A largely helical surface that mixes aromatic rings and leucines with charged and polar groups poses a chemical problem: every group that a binder covers gives up its contact with water, and the new neighbours must repay that loss. Here the surface belonged to choline kinase from Mucilaginibacter, possibly a single domain of it, and the binder was a nanobody.

Target sequence: MVEITNLKSSFKKLGMGAQFIQQAERLGVHTLGDIMKANLPALKQNKEFTYSWYIDVLNLLKKHNLLRKFQERQWS

Starting nanobody: DVQLVESGGGLVQAGGSLRLSCAASGFTGIVLNMMWGRQAPGKGREWVSGIYLKVDTIYYADSVKGRFTISRDNAKNTLYLQMNNLKPEDTALYYCARDVSSPRFYDYWGQGTQVTVSS

Backbone model:
Amino acid sequence: MVEITNLKSSFKKLGMGAQFIQQAERLGVHTLGDIMKANLPALKQNKEFTYSWYIDVLNLLKKHNLLRKFQERQWS
Amino acid sequence: DVQLVESGGGLVQAGGSLRLSCAASGFTGIVLNMMWGRQAPGKGREWVSGIYLKVDTIYYADSVKGRFTISRDNAKNTLYLQMNNLKPEDTALYYCARDVSSPRFYDYWGQGTQVTVSS
């Protein structure tokens, strides 16, 4: 069954846990759309950014078939 | 210092094969992803293939799927691109890049290796 991807859905609706959501909030990121548009170098320099949170982001992008496009945007 | 060195390019006839290498040094942190890109004369850069290590996923551009294979050797800190059934349209400068868990290395890439495919 293919899940419906919504770039504007809250992370809670996408099934992410409270710890992920709290850290996303501290980073100013609220949706998959925000992640896709993010300035990744700037985000990585934020004190609230962690490696473990970023891996959760990558897994979420993979689940919603956005990971390839994300890489294309970040490397072009 | 940080360095990416591409090699393995050359002149090859259509239908032929080449294997590109990208040797990395000086990066700190955990490697998150690695990629190959290319740029043909007079055109913009094109993403070719990437590997996302922590989510165990490999992607290919539609134009190379089934012909190119990305791989790596962690012991040698080297990324590879096996290119089979090459076409004149694959002619480009090929470069590699990587993303690591350190914020200083996000947009670094090498000088590239030239691939020229004659018909």

All structures were computed, and the effect of each mutation was inferred from the predicted interface rather than measured. Residues are numbered sequentially along each chain, not by an antibody convention. Each mutant was made from the running best, initially the starting nanobody, and compared with it.

## Mutant 1: L32I

The L32I mutant's predicted affinity for the target was essentially maintained. In CDR1, the first binding loop, isoleucine lay against target Y51 and Y54 just as leucine had, suggesting that these rings accepted either shape. Framework W109 gained contact with target W75, but the mutation was not kept.

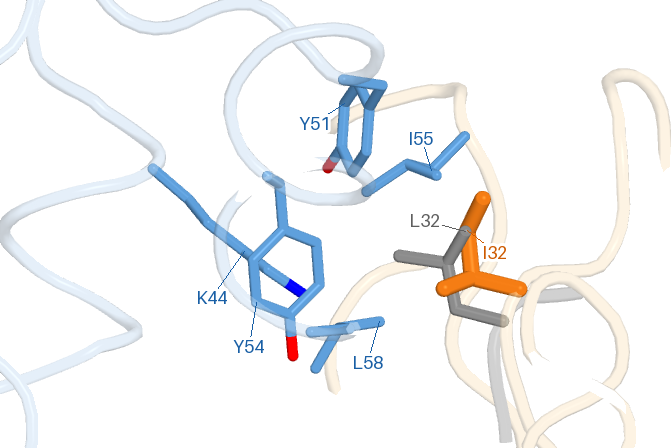
L32I beside target Y51 and Y54, with the old side chain gray, the new one orange and target residues blue. Only one of the repeated predictions is pictured each time, with dashes for its possible hydrogen bonds; the text counts only contacts that most of the models share.

## Mutant 2: L32I, S101Y, F105L

For L32I with S101Y and F105L, predicted binding was stronger than that of the running best. In CDR3, serine 101 had touched only target Y51, whereas tyrosine spread across F49, T50 and Y51 and hydrogen-bonded to the Y51 backbone. Binder position 32 kept its partners, and neither residue at 105 made a steady contact. The tyrosine was a plausible contributor, although this mutant did not isolate it. All three mutations were carried forward.

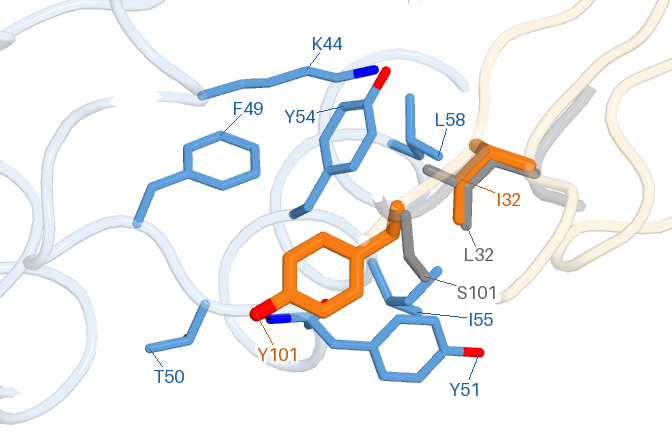
L32I and S101Y with target F49, T50, Y51 and Y54.

## Mutant 3: Y52F

What Y52F did to predicted binding was leave it about as it was. This CDR2 ring still rested on target L58, L67 and Q71, but removing its hydroxyl cost a hydrogen bond to Q74. The ring therefore seemed to matter more than the bond. Tyrosine was retained.

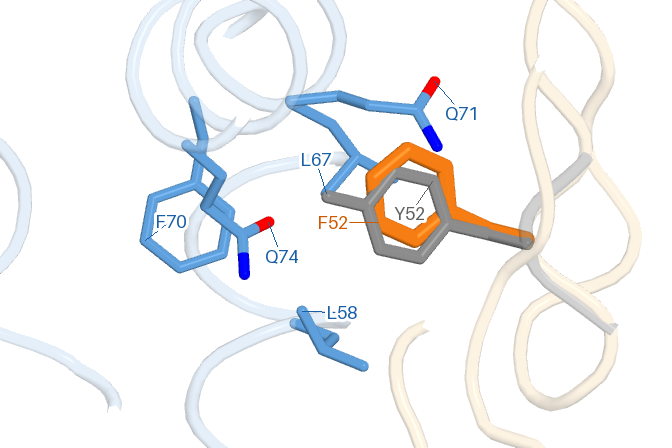
Y52F among target L58, L67, Q71 and Q74.

## Mutant 4: Y52W, V100L, Y101G

Against the target, the mutant combining Y52W, V100L and Y101G was predicted to perform worse than the running best. Tryptophan reached target F70 and hydrogen-bonded to Q71 instead of Q74, while CDR3 position 100 remained without a steady partner. Glycine 101 gave up the tyrosine's hold on target F49, T50 and Y51, a loss that may have outweighed any gain. The set was dropped.

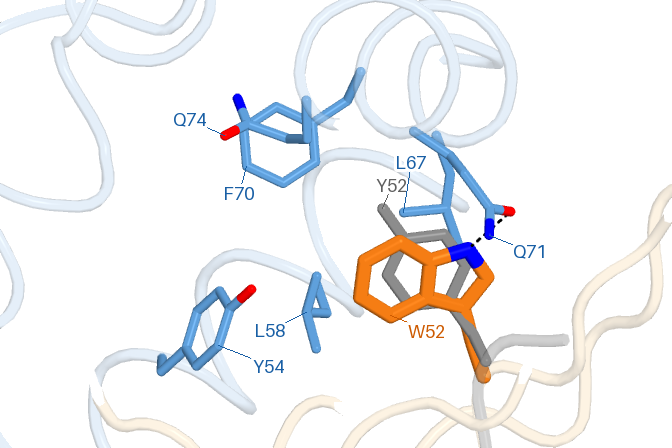
Y52W among target L58, L67, F70 and Q71.

## Mutant 5: I32R, R104N, Y106L

With I32R, R104N and Y106L, predicted affinity decreased sharply, and no reliable complex could be modelled. In the running best, I32 had lain against target Y51 and Y54, whereas in CDR3, R104 had only grazed target Q45 and Y106 had no steady contact. A long, charged side chain at 32 was thus the likeliest cause, though not an isolated one. None was kept.

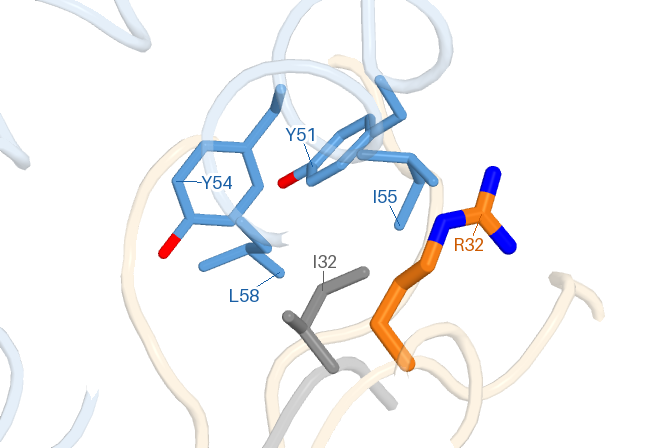
I32R beside target Y51, Y54, I55 and L58.

## Mutant 6: Y52K

For Y52K, computed binding was far weaker than that of the running best, and the nanobody could not be placed with confidence. Lysine replaced the ring that had covered target L58, L67 and Q71. Since phenylalanine had been tolerated, the penalty probably came from losing that ring, bringing a charge against leucines, or both. Tyrosine stayed.

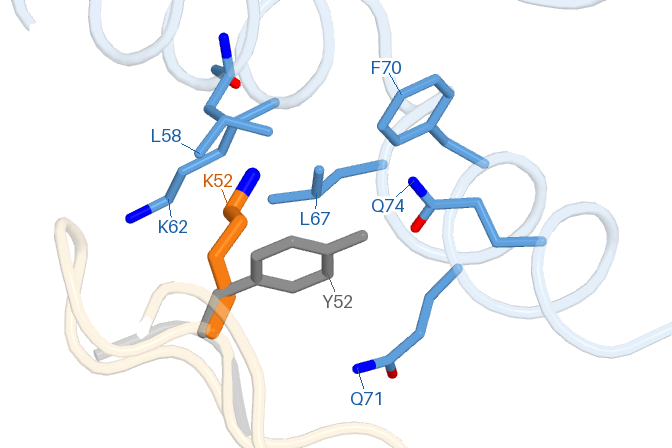
Y52K laid onto the earlier design's pose, near target L58, L67 and Q71.

## Mutant 7: Y101Q

What Y101Q did to modelled binding was weaken it. Glutamine still touched target Y51, but lost F49, T50 and the hydrogen bond to the Y51 backbone. Binder I30 also parted from target Y51, and binder Y52 lost its bond to target Q74. This single mutation suggested that a broad ring served better here than a flexible amide, and Y101 was retained.

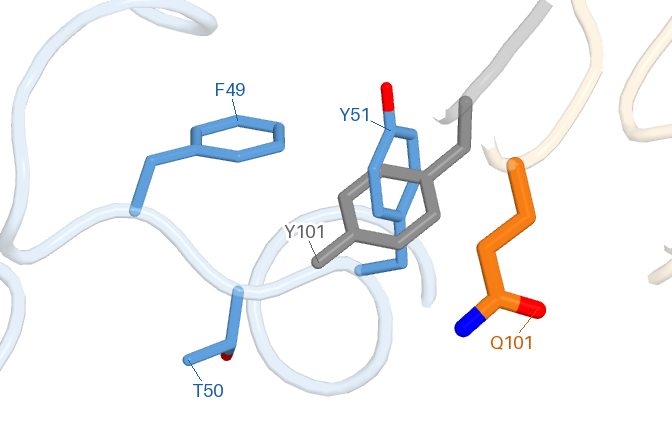
Y101Q beside target F49, T50 and Y51.

## Mutant 8: V55R

Against the target, V55R was predicted to perform far worse than the running best, with no dependable binding arrangement. The CDR2 valine had nestled against target L58, N59 and K62, its backbone hydrogen-bonded to K62. Arginine would have set a positive charge beside that lysine, a plausible source of repulsion. It was discarded.

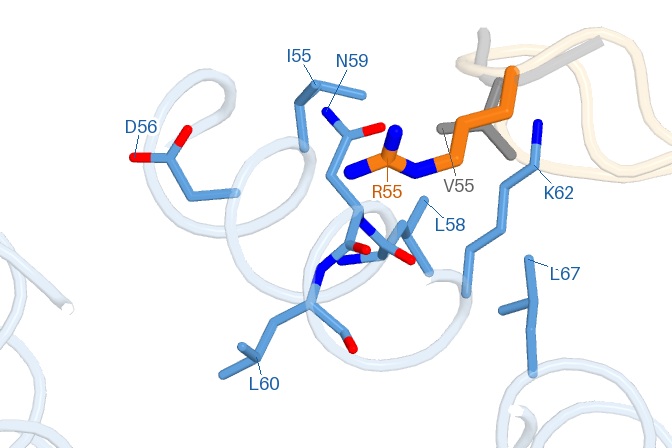
V55R laid onto the earlier design's pose, near target L58, N59 and K62.

## Mutant 9: V55I

The V55I mutant's predicted affinity increased. Isoleucine preserved the contacts with target L58, N59 and K62, including the backbone hydrogen bond, and binder T57 now leaned on that lysine too. Binder Y52 lost contact with target L58 and Q74, so the contacts alone did not explain the gain, but the extra carbon may have filled the space better. V55I was carried forward.

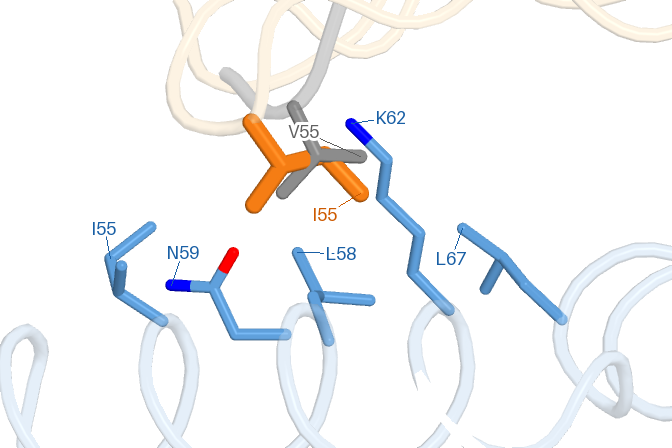
V55I beside target L58, N59, K62 and L67.

## Mutant 10: I30F, M35Y, I55N

For I30F with M35Y and I55N, predicted binding was far weaker than that of the running best, and no trustworthy complex emerged. In CDR1, I30 had brushed target Y51 and M35 had rested on target W75. Rings there might have caused crowding, or polar asparagine at binder position 55 might have suited target L58 poorly. These effects could not be separated, and all three mutations were dropped.

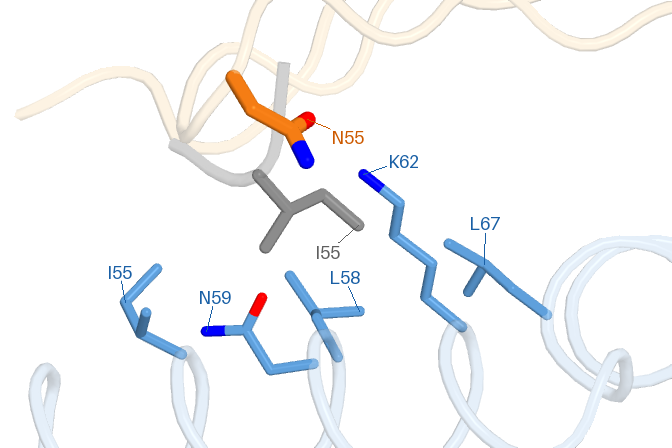
I55N laid onto the earlier design's pose, near target L58, N59 and K62.

## Mutant 11: N33D, Y52R, L105F

What N33D, Y52R and L105F did together was greatly weaken predicted binding, leaving the nanobody's placement uncertain. Beforehand, N33 in CDR1 had scarcely reached target Y54, binder Y52 had covered target L67 and Q71, and binder L105 had come to lie on target K44, F49 and Y54. Arginine at 52 was a reasonable suspect by analogy with Y52K, although the others could not be cleared. None was kept.

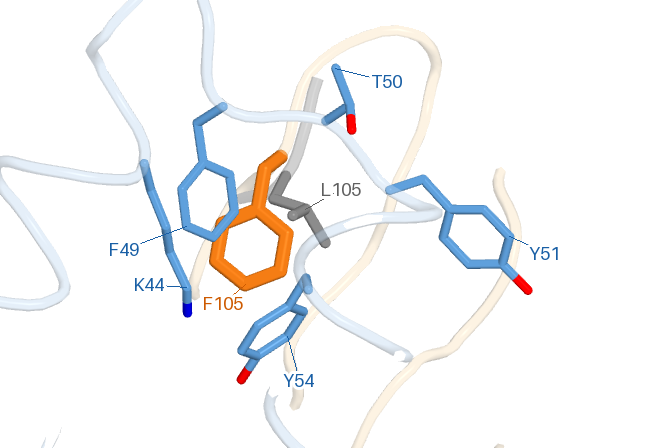
L105F laid onto the earlier design's pose, near target K44, F49 and Y54.

## Mutant 12: D99E, L105F

Against the target, the mutant pairing D99E with L105F was predicted to perform better than the running best. In CDR3, glutamate kept aspartate's salt bridge to target K44 and hydrogen bond to Y54, while its longer chain also lay against Y54 and W75. Phenylalanine added target T50 and Y51 to leucine's partners. Either mutation could have helped by covering more of this aromatic surface, and both were carried forward.

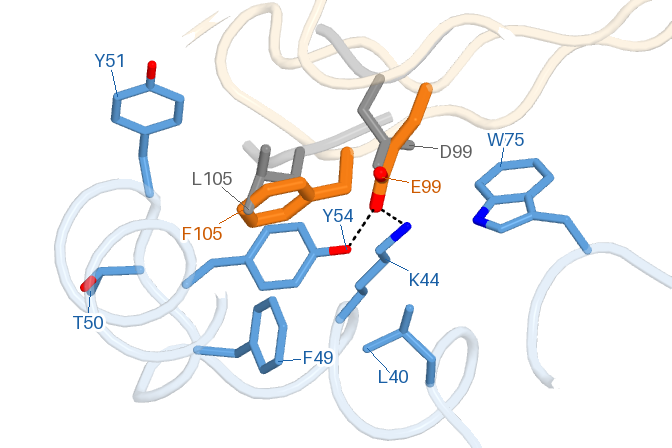
D99E and L105F with target K44, F49, Y51, Y54 and W75.

## Mutant 13: I32G, I55L, Y101F

With I32G, I55L and Y101F, computed affinity decreased steeply, and no convincing complex was obtained. Glycine removed the side chain that had met target Y51 and Y54, leucine shifted the branching beside target L58 and N59, and phenylalanine removed a hydroxyl from the ring on target Y51. Glycine was the most drastic change chemically, but its share of the loss remained unknown. The set was discarded.

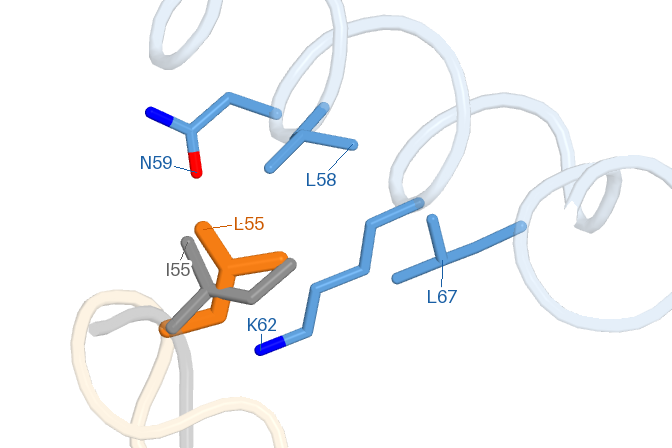
I55L beside target L58, N59, K62 and L67.

## Mutant 14: I30L, Y101H, D107P

For I30L with Y101H and D107P, modelled binding was weaker than that of the running best. Binder positions 30 and 101 both stayed on target Y51. Proline in CDR3, however, lost aspartate's salt bridge to target K44 and its contact with W75. Losing that charge pair was the most visible possible cause, though it was not tested alone. None was retained.

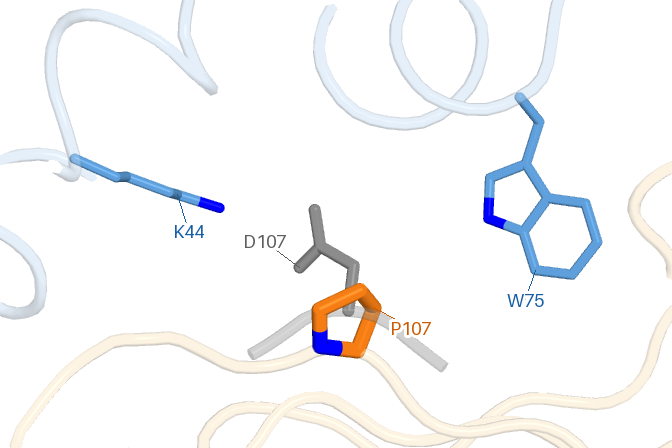
D107P beside target K44 and W75.

## Mutant 15: N33D, G50P, Y59T

What N33D, G50P and Y59T did to predicted binding was weaken it severely. Binder position 33 lost the hydrogen bond it had by then formed with target Q71. In CDR2, proline pressed on target Q71, which glycine had only skimmed, while threonine kept R68 and bonded to Q71 but gave up L67. Framework W47 also lost target R68 and S76, suggesting a wider disturbance that the new contacts did not repay. All three were dropped.

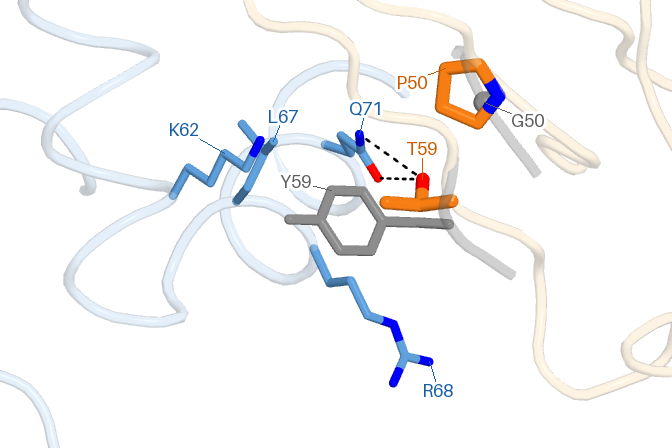
Y59T and G50P with target L67, R68 and Q71.

## Mutant 16: E99Y

Against the target, E99Y was predicted to perform far worse than the running best, and its bound geometry could not be modelled reliably. Glutamate had paired with target K44 while fitting against Y54 and W75. Tyrosine could not supply that charge and may also have been too bulky, so glutamate stayed.

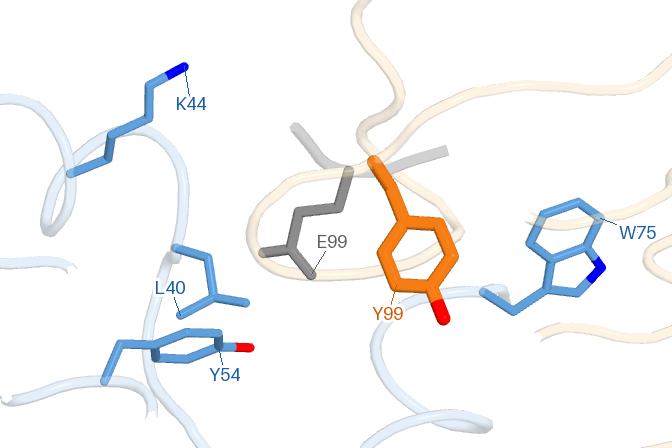
E99Y among target K44, Y54 and W75.

## Mutant 17: I55F

The I55F mutant's predicted affinity increased. At this stage the binder's isoleucine lay against target L58 and N59, with a backbone hydrogen bond to K62. Phenylalanine lost that bond but covered all three residues and reached L67, while binder E99 gained a hydrogen bond to target Q74. The ring's ability to span both leucines probably accounted for the improvement. I55F was carried forward.

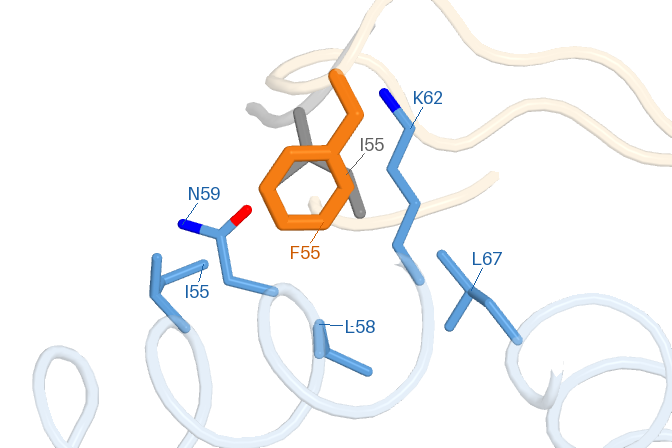
I55F beside target L58, N59, K62 and L67.

## Mutant 18: Y59M, F105M

For Y59M with F105M, predicted binding was far weaker than that of the running best. Methionine 59 kept target L67 and R68, whereas methionine 105 kept target K44, F49 and Y54 but lost T50 and Y51. Binder F55 also parted from target L67, and binder E99 lost its bond to target Q74. Flexible chains seemed poor substitutes for rings at one or both positions, and neither was kept.

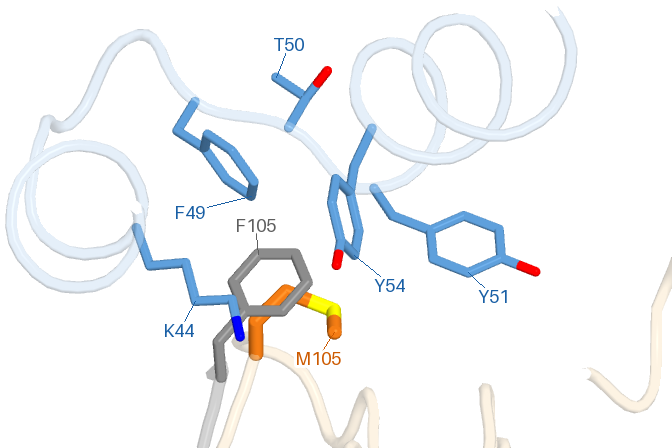
F105M among target K44, F49, T50, Y51 and Y54.

## The resulting design

The best design overall was mutant 17, which was predicted to bind far better than the starting nanobody. It carried L32I, V55F, D99E and S101Y, with position 105 returned to phenylalanine.

Final sequence: DVQLVESGGGLVQAGGSLRLSCAASGFTGIVINMMWGRQAPGKGREWVSGIYLKFDTIYYADSVKGRFTISRDNAKNTLYLQMNNLKPEDTALYYCAREVYSPRFYDYWGQGTQVTVSS

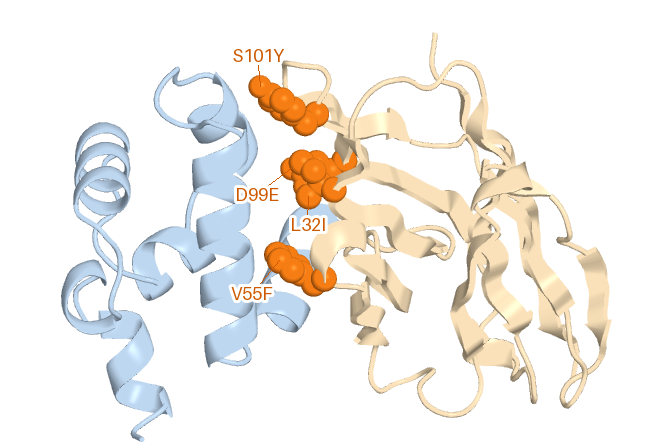
The whole final complex, with the target pale blue, the binder pale orange and side chains that differ from the start as orange spheres.

Over target L58 and L67, the predictions favored uncharged rings from CDR2. Binder position 52 accepted tyrosine or phenylalanine, and position 55 improved from valine through isoleucine to phenylalanine. Nearby, binder Y59 and W47 lay against target R68, which formed a salt bridge with binder D62.

Around target F49, Y51 and Y54, the favored design placed a branched hydrophobic residue at binder position 32, tyrosine at 101 and phenylalanine at 105. Target K44 was met by acids at binder positions 99 and 107, both of which also touched target W75. The evidence for binder positions 59, 105 and 107 came only from combined mutations, and W47 and D62 were never varied.

The predictions most clearly disfavored positive side chains at binder positions 52 and 55, tyrosine in place of the acid at 99, and glutamine in place of the ring at 101. Overall, they favored a binder that covered this target's nonpolar patches broadly while keeping carboxylates within reach of its K44.